Q: What surface does the nanobody cover on this target, the small subunit of exodeoxyribonuclease VII from Oscillospiraceae?

Target: MRYNMSSELTIEELTAKLKSQLAKLEDNSIPLNEAMEVYREAAITLEQCYDSLDKAKGHLSDINEEIDKLRMKRDEL

Starting nanobody: EVQLVESGGGLVQPGGSLRLSCAASGVTFGNSIMGWFRQAPGKGREFVATHVSFLGVGRTNYADSVKGRFTISRDNAGNSVYLQMNSLRAEDTAVYYCLFVPVLGRGRGELYDYWGQGTQVTVSS

Structure prediction before any mutation:
């Protein structure tokens, strides 16, 4: 199965993917080469989780700043 | 900078034991693969043992040729790995290399394979 690397996953989708990868690492029945590949993929997925959270924090900060501007404008009137 | 310090190689008689050590420095404690590979004269580098640690999941693997005789272990900090080698045989003679594959902190998407300089193990009568 091929992943579309140009697709943007939500934080929920990334978290589910990471949980699946962790389950594979716990599964002693998979061969070493597969386990090492899953480790490398999981490291990328974890980084994508952090990037998605950083974007969400920035978006919330921008919204809060805009709300504060609107509140200040109203108080002046 | 990541640095690996290997020790514990040497000359031993068949049936003897050695303990190899590999310490990684220059990185913070974290997710990693640590392990041992070996290269005998005239052969390619071959897998011996690994320990994978990732987000609380730990996993060990051994080559069939060493299973039951060699034991990989990891210290509490998780940046050092050991190979206890028991019941050594002539075919275990090789240069043993430490492998370290850390996840180098947040904001980096790159994985680098770090190799030690190798330590000679010689099993001879």
């Amino acid at each position: 199965m091929r992943y579309n690397m140009s697709s943007e996953l939500t934080i929920e989708e990334l978290t589910a993917k990471l949980k699946s990868q962790l389950a594979k690492l716990e599964d002693n029945s998979i061969p070493l080469n597969e386990a090492m590949e899953v480790y490398r993929e999981a490291a990328i997925t974890l980084e994508q989780c952090y990037d998605s959270l950083d974007k969400a924090k920035g978006h919330l900060s921008d919204i809060n700043e805009e709300i504060d501007k609107l509140r200040m404008k109203r108080d002046e009137l | 900078e990541v640095q690996l310090v290997e020790s514990g190689g040497g000359l031993v008689q068949p049936g003897g034991s050695l303990r190899l050590s590999c310490a990684a420095s220059g990185v913070t404690f974290g997710n990693s693969i640590m392990g041992w590979f070996r290269q005998a004269p005239g052969k390619g580098r071959e897998f011996v043992a690994t320990h994978v640690s990732f987000l609380g999941v730990g996993r060990t693997n051994y080559a069939d040729s060493v299973k039951g005789r060699f034991t990989i272990s990891r210290d509490n900090a998780g940046n050092s790995v050991y190979l206890q080698m028991n019941s050594l045989r002539a075919e275990d003679t090789a240069v043993y290399y430490c492998l370290f594959v850390p996840v180098l902190g947040r904001g980096r998407g790159e994985l680098y394979d770090y190799w030690g300089q190798g330590t000679q193990v010689t099993v001879s009568s």

A: A largely nonpolar stretch of helices and their connecting loop, with some charged residues. All structures and binding effects here are computed, so however plausible, they remain predictions. Numbering runs sequentially along each chain, not by an antibody scheme.

Q: What does V103L do in the nanobody's CDR3?

A: It gives a poorer predicted binder. Neither the start nor this mutant settles into a reliable pose, so contacts cannot explain the larger side chain's effect.

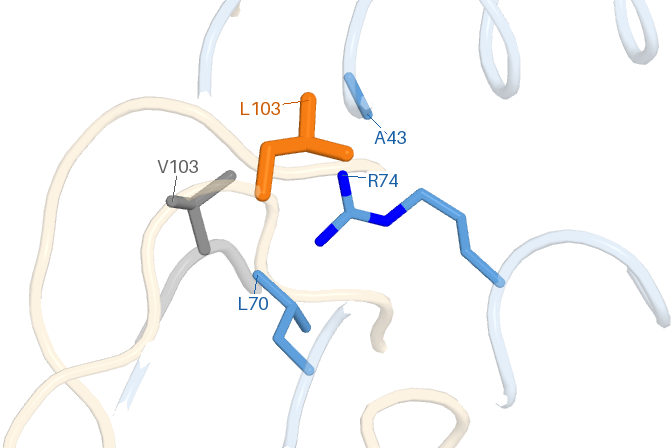
V103L near target A43, L70 and R74, with the old binder overlaid on the new pose; old side chains are gray, new ones orange and target residues blue. Only one of the repeated predictions is pictured each time, with dashes for its possible hydrogen bonds; the discussion ignores those that don't recur across predictions.

Q: And V101A with D113A, also in CDR3?

A: Predicted affinity falls. One side chain shrinks and another loses its charge, but with placement still uncertain, neither can be blamed.

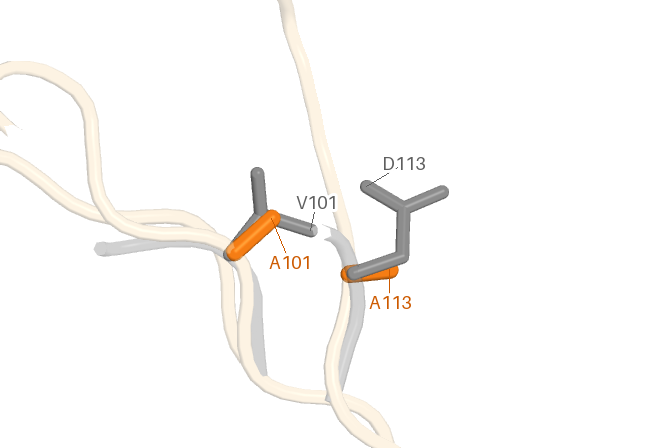
V101A and D113A, with no target residue close enough to draw.

Q: What about R106G with D113P in that loop?

A: This mutant is a poorer predicted binder than the start. Glycine loosens a backbone and proline restricts it, but there is no trustworthy pose to interpret.

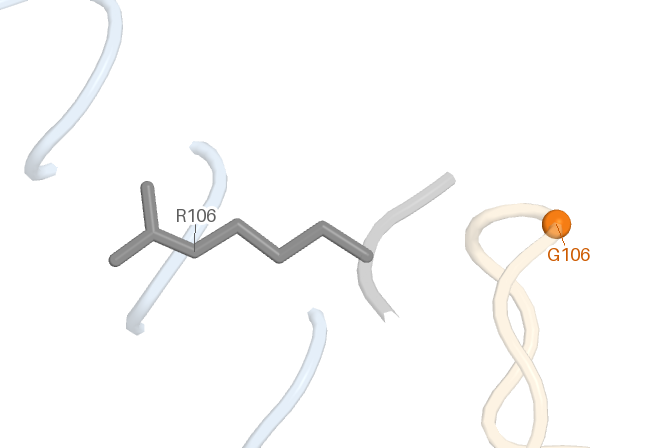
R106G, with no target residue near enough to show.

Q: R106A alone?

A: Predicted affinity is essentially unchanged. A pose does emerge, with the alanine against target A43, I44 and E47, but the start remains the current lead.

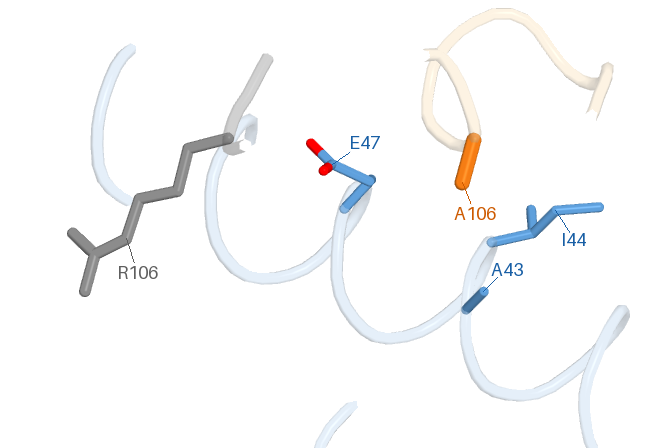
R106A beside target A43, I44 and E47.

Q: How does R106T with D113G fare?

A: Predicted affinity drops. Two charges go, and the binding geometry stays unresolved. All three mutants replacing D113 have lost ground, though each carries another change.

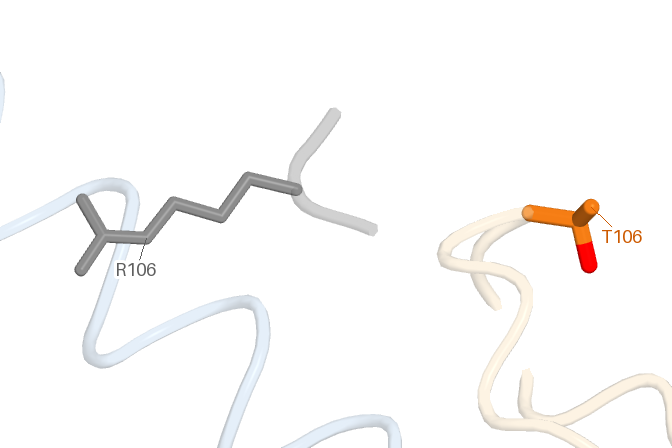
R106T, with no target residue within drawing range.

Q: What comes of V101I with V103A?

A: The pair makes a better predicted binder and becomes the current lead. Where the start has no defined pose, both residues now form backbone hydrogen bonds to target Y39, and A103 also rests against it. The new side chains may let CDR3 fit around that tyrosine, though their contributions cannot be separated.

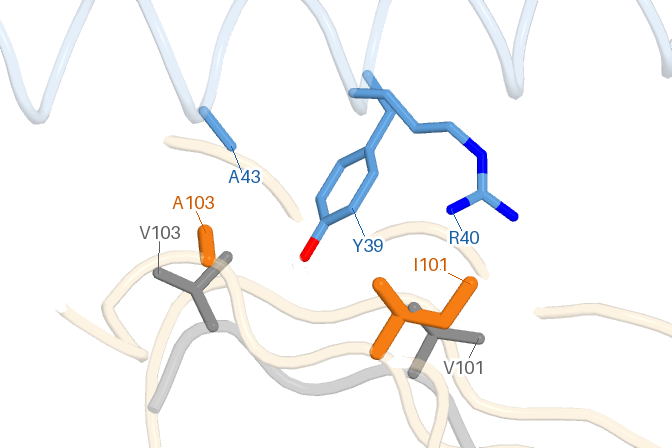
V101I and V103A with target Y39, R40 and A43.

Q: On that background, what does R106G do?

A: Predicted affinity falls. In the current lead, R106 lies against target Y50; with glycine, the pose becomes unreliable. Lost contact or extra flexibility could be responsible, although alanine's neutral result on the starting design suggests arginine is not always needed.

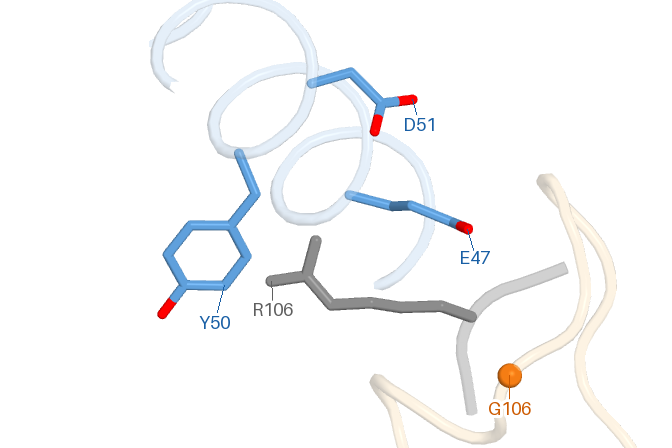
R106G with target E47, Y50 and D51.

Q: And L55A in CDR2 with L104N in CDR3?

A: The result is a poorer predicted binder. L55 nestles among target L18, L22 and L46, while L104 makes no lasting contact. The mutant has no dependable pose. Alanine plausibly leaves that leucine cluster underfilled, but L104N may contribute.

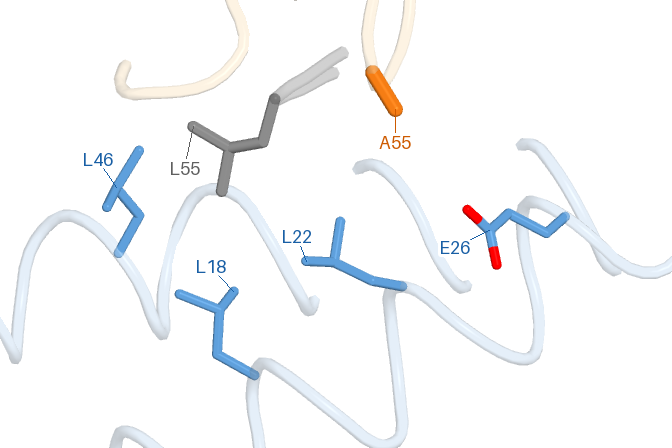
L55A, overlaid on the earlier pose, with target L18, L22, E26 and L46.

Q: What about L55W with G109S in CDR3?

A: Predicted affinity falls sharply, and the pose is no longer well defined. Tryptophan may be too bulky for the cluster that L55 fits. However, G109 grazes target I44 and E47, and serine there could also disturb the loop.

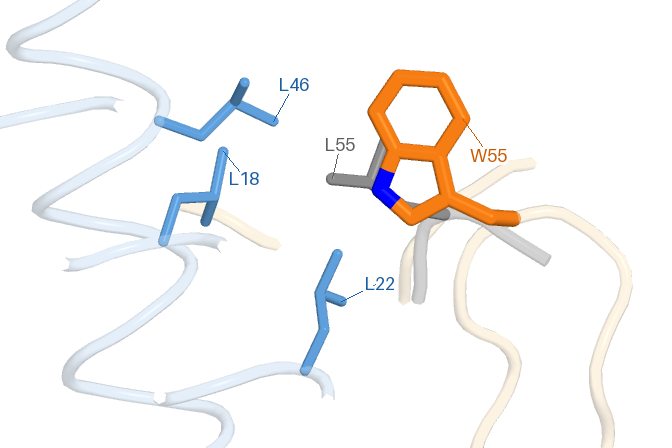
L55W, overlaid on the earlier pose, with target L18, L22 and L46.

Q: F54Y in CDR2, together with I101L?

A: This is a much poorer predicted binder, with no convincing placement. In the current lead, F54 sits among target L18, L22, L25, Y39, A42, A43 and L46, where burying a hydroxyl could be costly. Leucine's different branching might also upset the backbone hydrogen bond from position 101 to target Y39. Either change could be responsible.

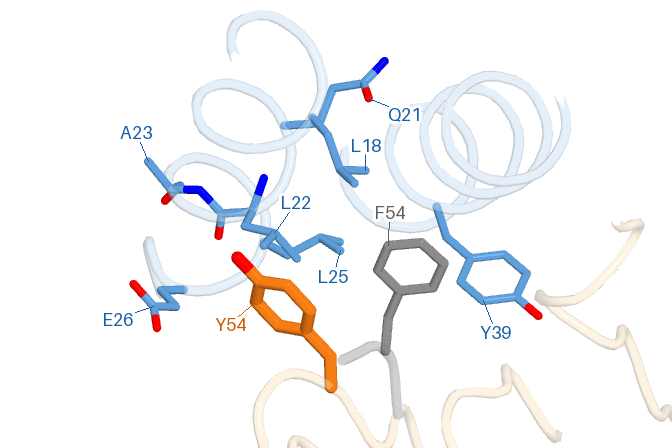
F54Y, overlaid on the earlier pose, with target residues including L18, L22, L25 and Y39.

Q: How about S53R in CDR2 with D113G?

A: Predicted affinity drops steeply. S53 only brushes target Y39, whereas D113 forms a salt bridge with target R40. The mutant, whose pose is uncertain, loses that acid and adds a long cation beside F54. Both could hurt.

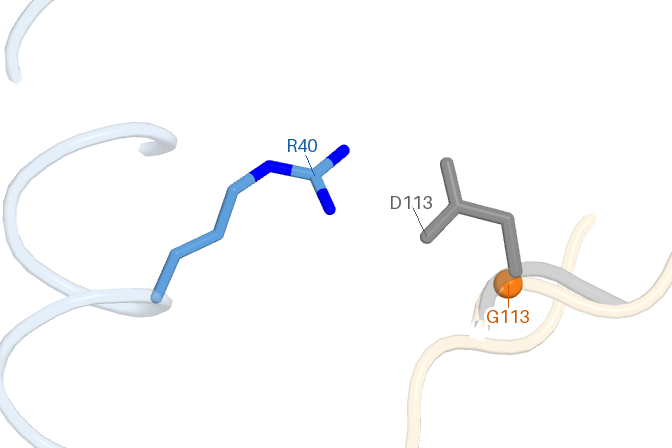
D113G, overlaid on the earlier pose, with target R40.

Q: What does L99T do at the base of CDR3?

A: It makes a poorer predicted binder, without a secure pose. L99 has only glancing contact with target M36, which hardly explains the loss. Perhaps leucine supports the loop better than the smaller, polar threonine.

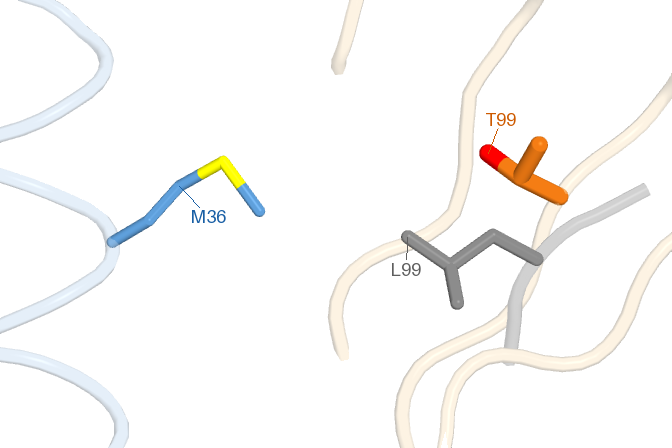
L99T near target M36.

Q: And G58S in CDR2?

A: Predicted affinity rises, and this becomes the current lead. Neither residue contacts the target consistently, and the nanobody's V52 even loosens its contact with target Y39. The interface does not explain the gain; serine may steady the loop.

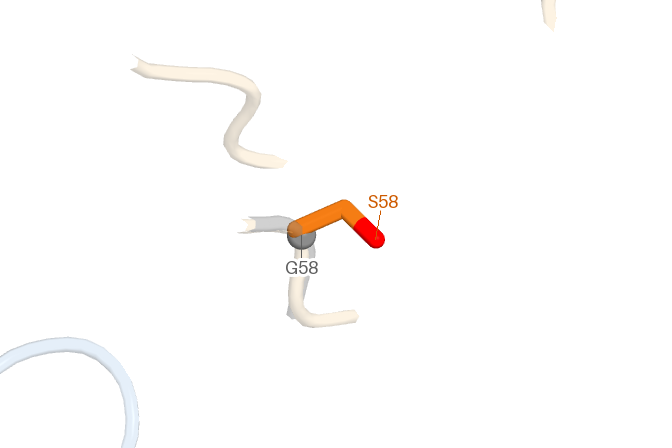
G58S, with no target residue close enough to draw.

Q: What happens with V52L, in the same loop?

A: The mutant is a better predicted binder, so the change is kept. Valine scarcely reaches target Y39, while leucine presses against both Y39 and L25. Its extra reach probably fills a nonpolar gap.

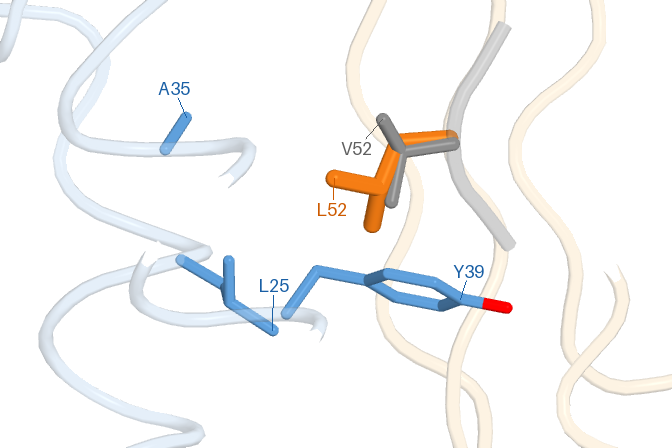
V52L with target L25, A35 and Y39.

Q: And R59Y, also in CDR2?

A: Predicted affinity plunges. R59 hydrogen-bonds to the backbone of target L25, D27 and I30, and leans on I30 and A35. Tyrosine instead meets target T15 and K19, in a different pose. It cannot reproduce arginine's fan of hydrogen-bond donors, which probably anchors the nanobody at the target's loop.

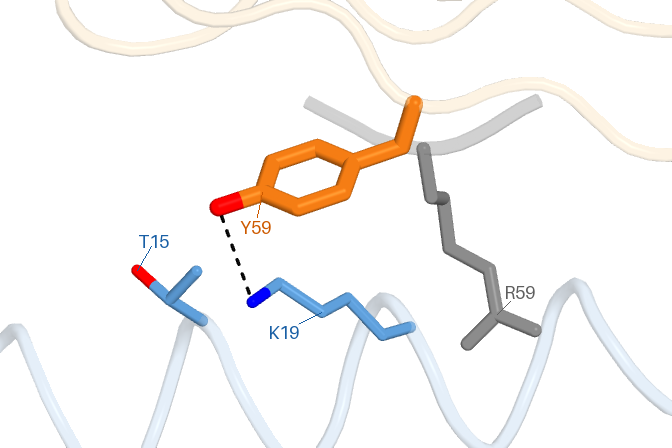
R59Y with target T15 and K19, the old binder overlaid on the new pose.

Q: What about I33Y in CDR1 with T50I in CDR2?

A: Together they give a better predicted binder and become the current lead. Y33 keeps isoleucine's contacts with target M36 and Y39. The nanobody's I50 retains threonine's contact with target L32 and adds M36, so fuller nonpolar coverage may help, though neither change is isolated.

Elsewhere, R59 gains contact with target L25, and V57 loses target L22. R106 leaves target Y50 and forms a backbone hydrogen bond to target E47, while G109 loses its own.

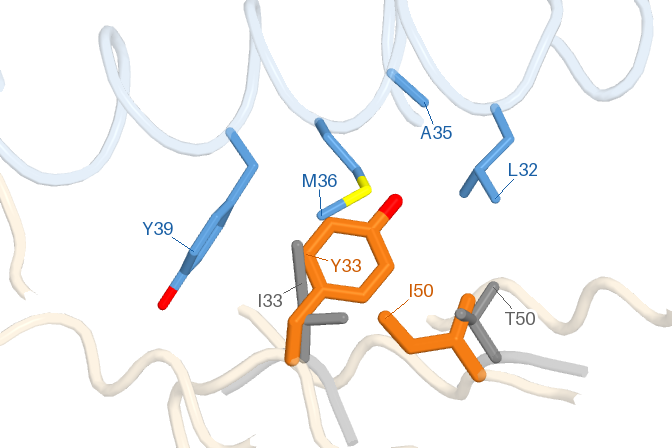
I33Y and T50I with target L32, A35, M36 and Y39.

Q: Which design is best overall?

A: That last mutant, carrying I33Y, T50I, V52L, G58S, V101I and V103A. It is a far better predicted binder than the start, with a confidently modelled interface.

Final nanobody: EVQLVESGGGLVQPGGSLRLSCAASGVTFGNSYMGWFRQAPGKGREFVAIHLSFLGVSRTNYADSVKGRFTISRDNAGNSVYLQMNSLRAEDTAVYYCLFIPALGRGRGELYDYWGQGTQVTVSS

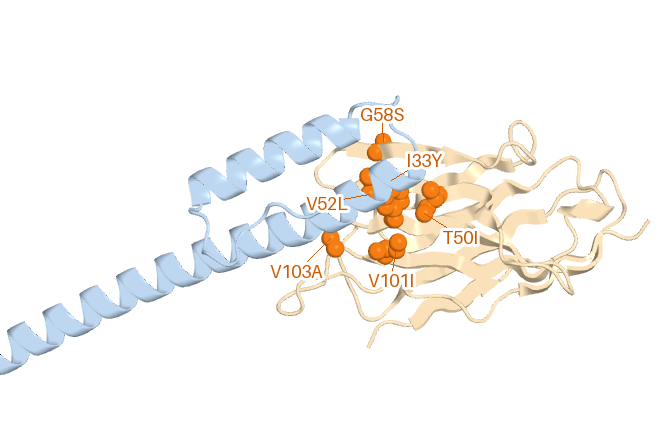
The final complex, with the target pale blue, the binder pale orange and side chains that differ from the start as orange spheres.

Q: What does this target want from a binder?

A: The predictions favor nonpolar coverage held in place by a few polar anchors. The nanobody's F54 and L55 supply a phenyl ring and a medium aliphatic chain to the patch around target L18, L22 and L46. Target Y39 is a hub, surrounded by the nanobody's Y33, L52, F54 and L111, with backbone hydrogen bonds from I101 and the small A103. Target L32 meets the nanobody's I50 and framework residues F47 and N61.

For anchors, the predictions favor arginine at 59, bonding to the backbone around the target's loop, and an acid at 113, facing target R40. Serine at 58 and leucine at 99 are preferred despite little direct contact.

They disfavor tyrosine at 59, threonine at 99 and glycine at 106. Adding a hydroxyl at 54, resizing 55 or removing the charge at 113 also looks risky, though that evidence comes only from paired changes.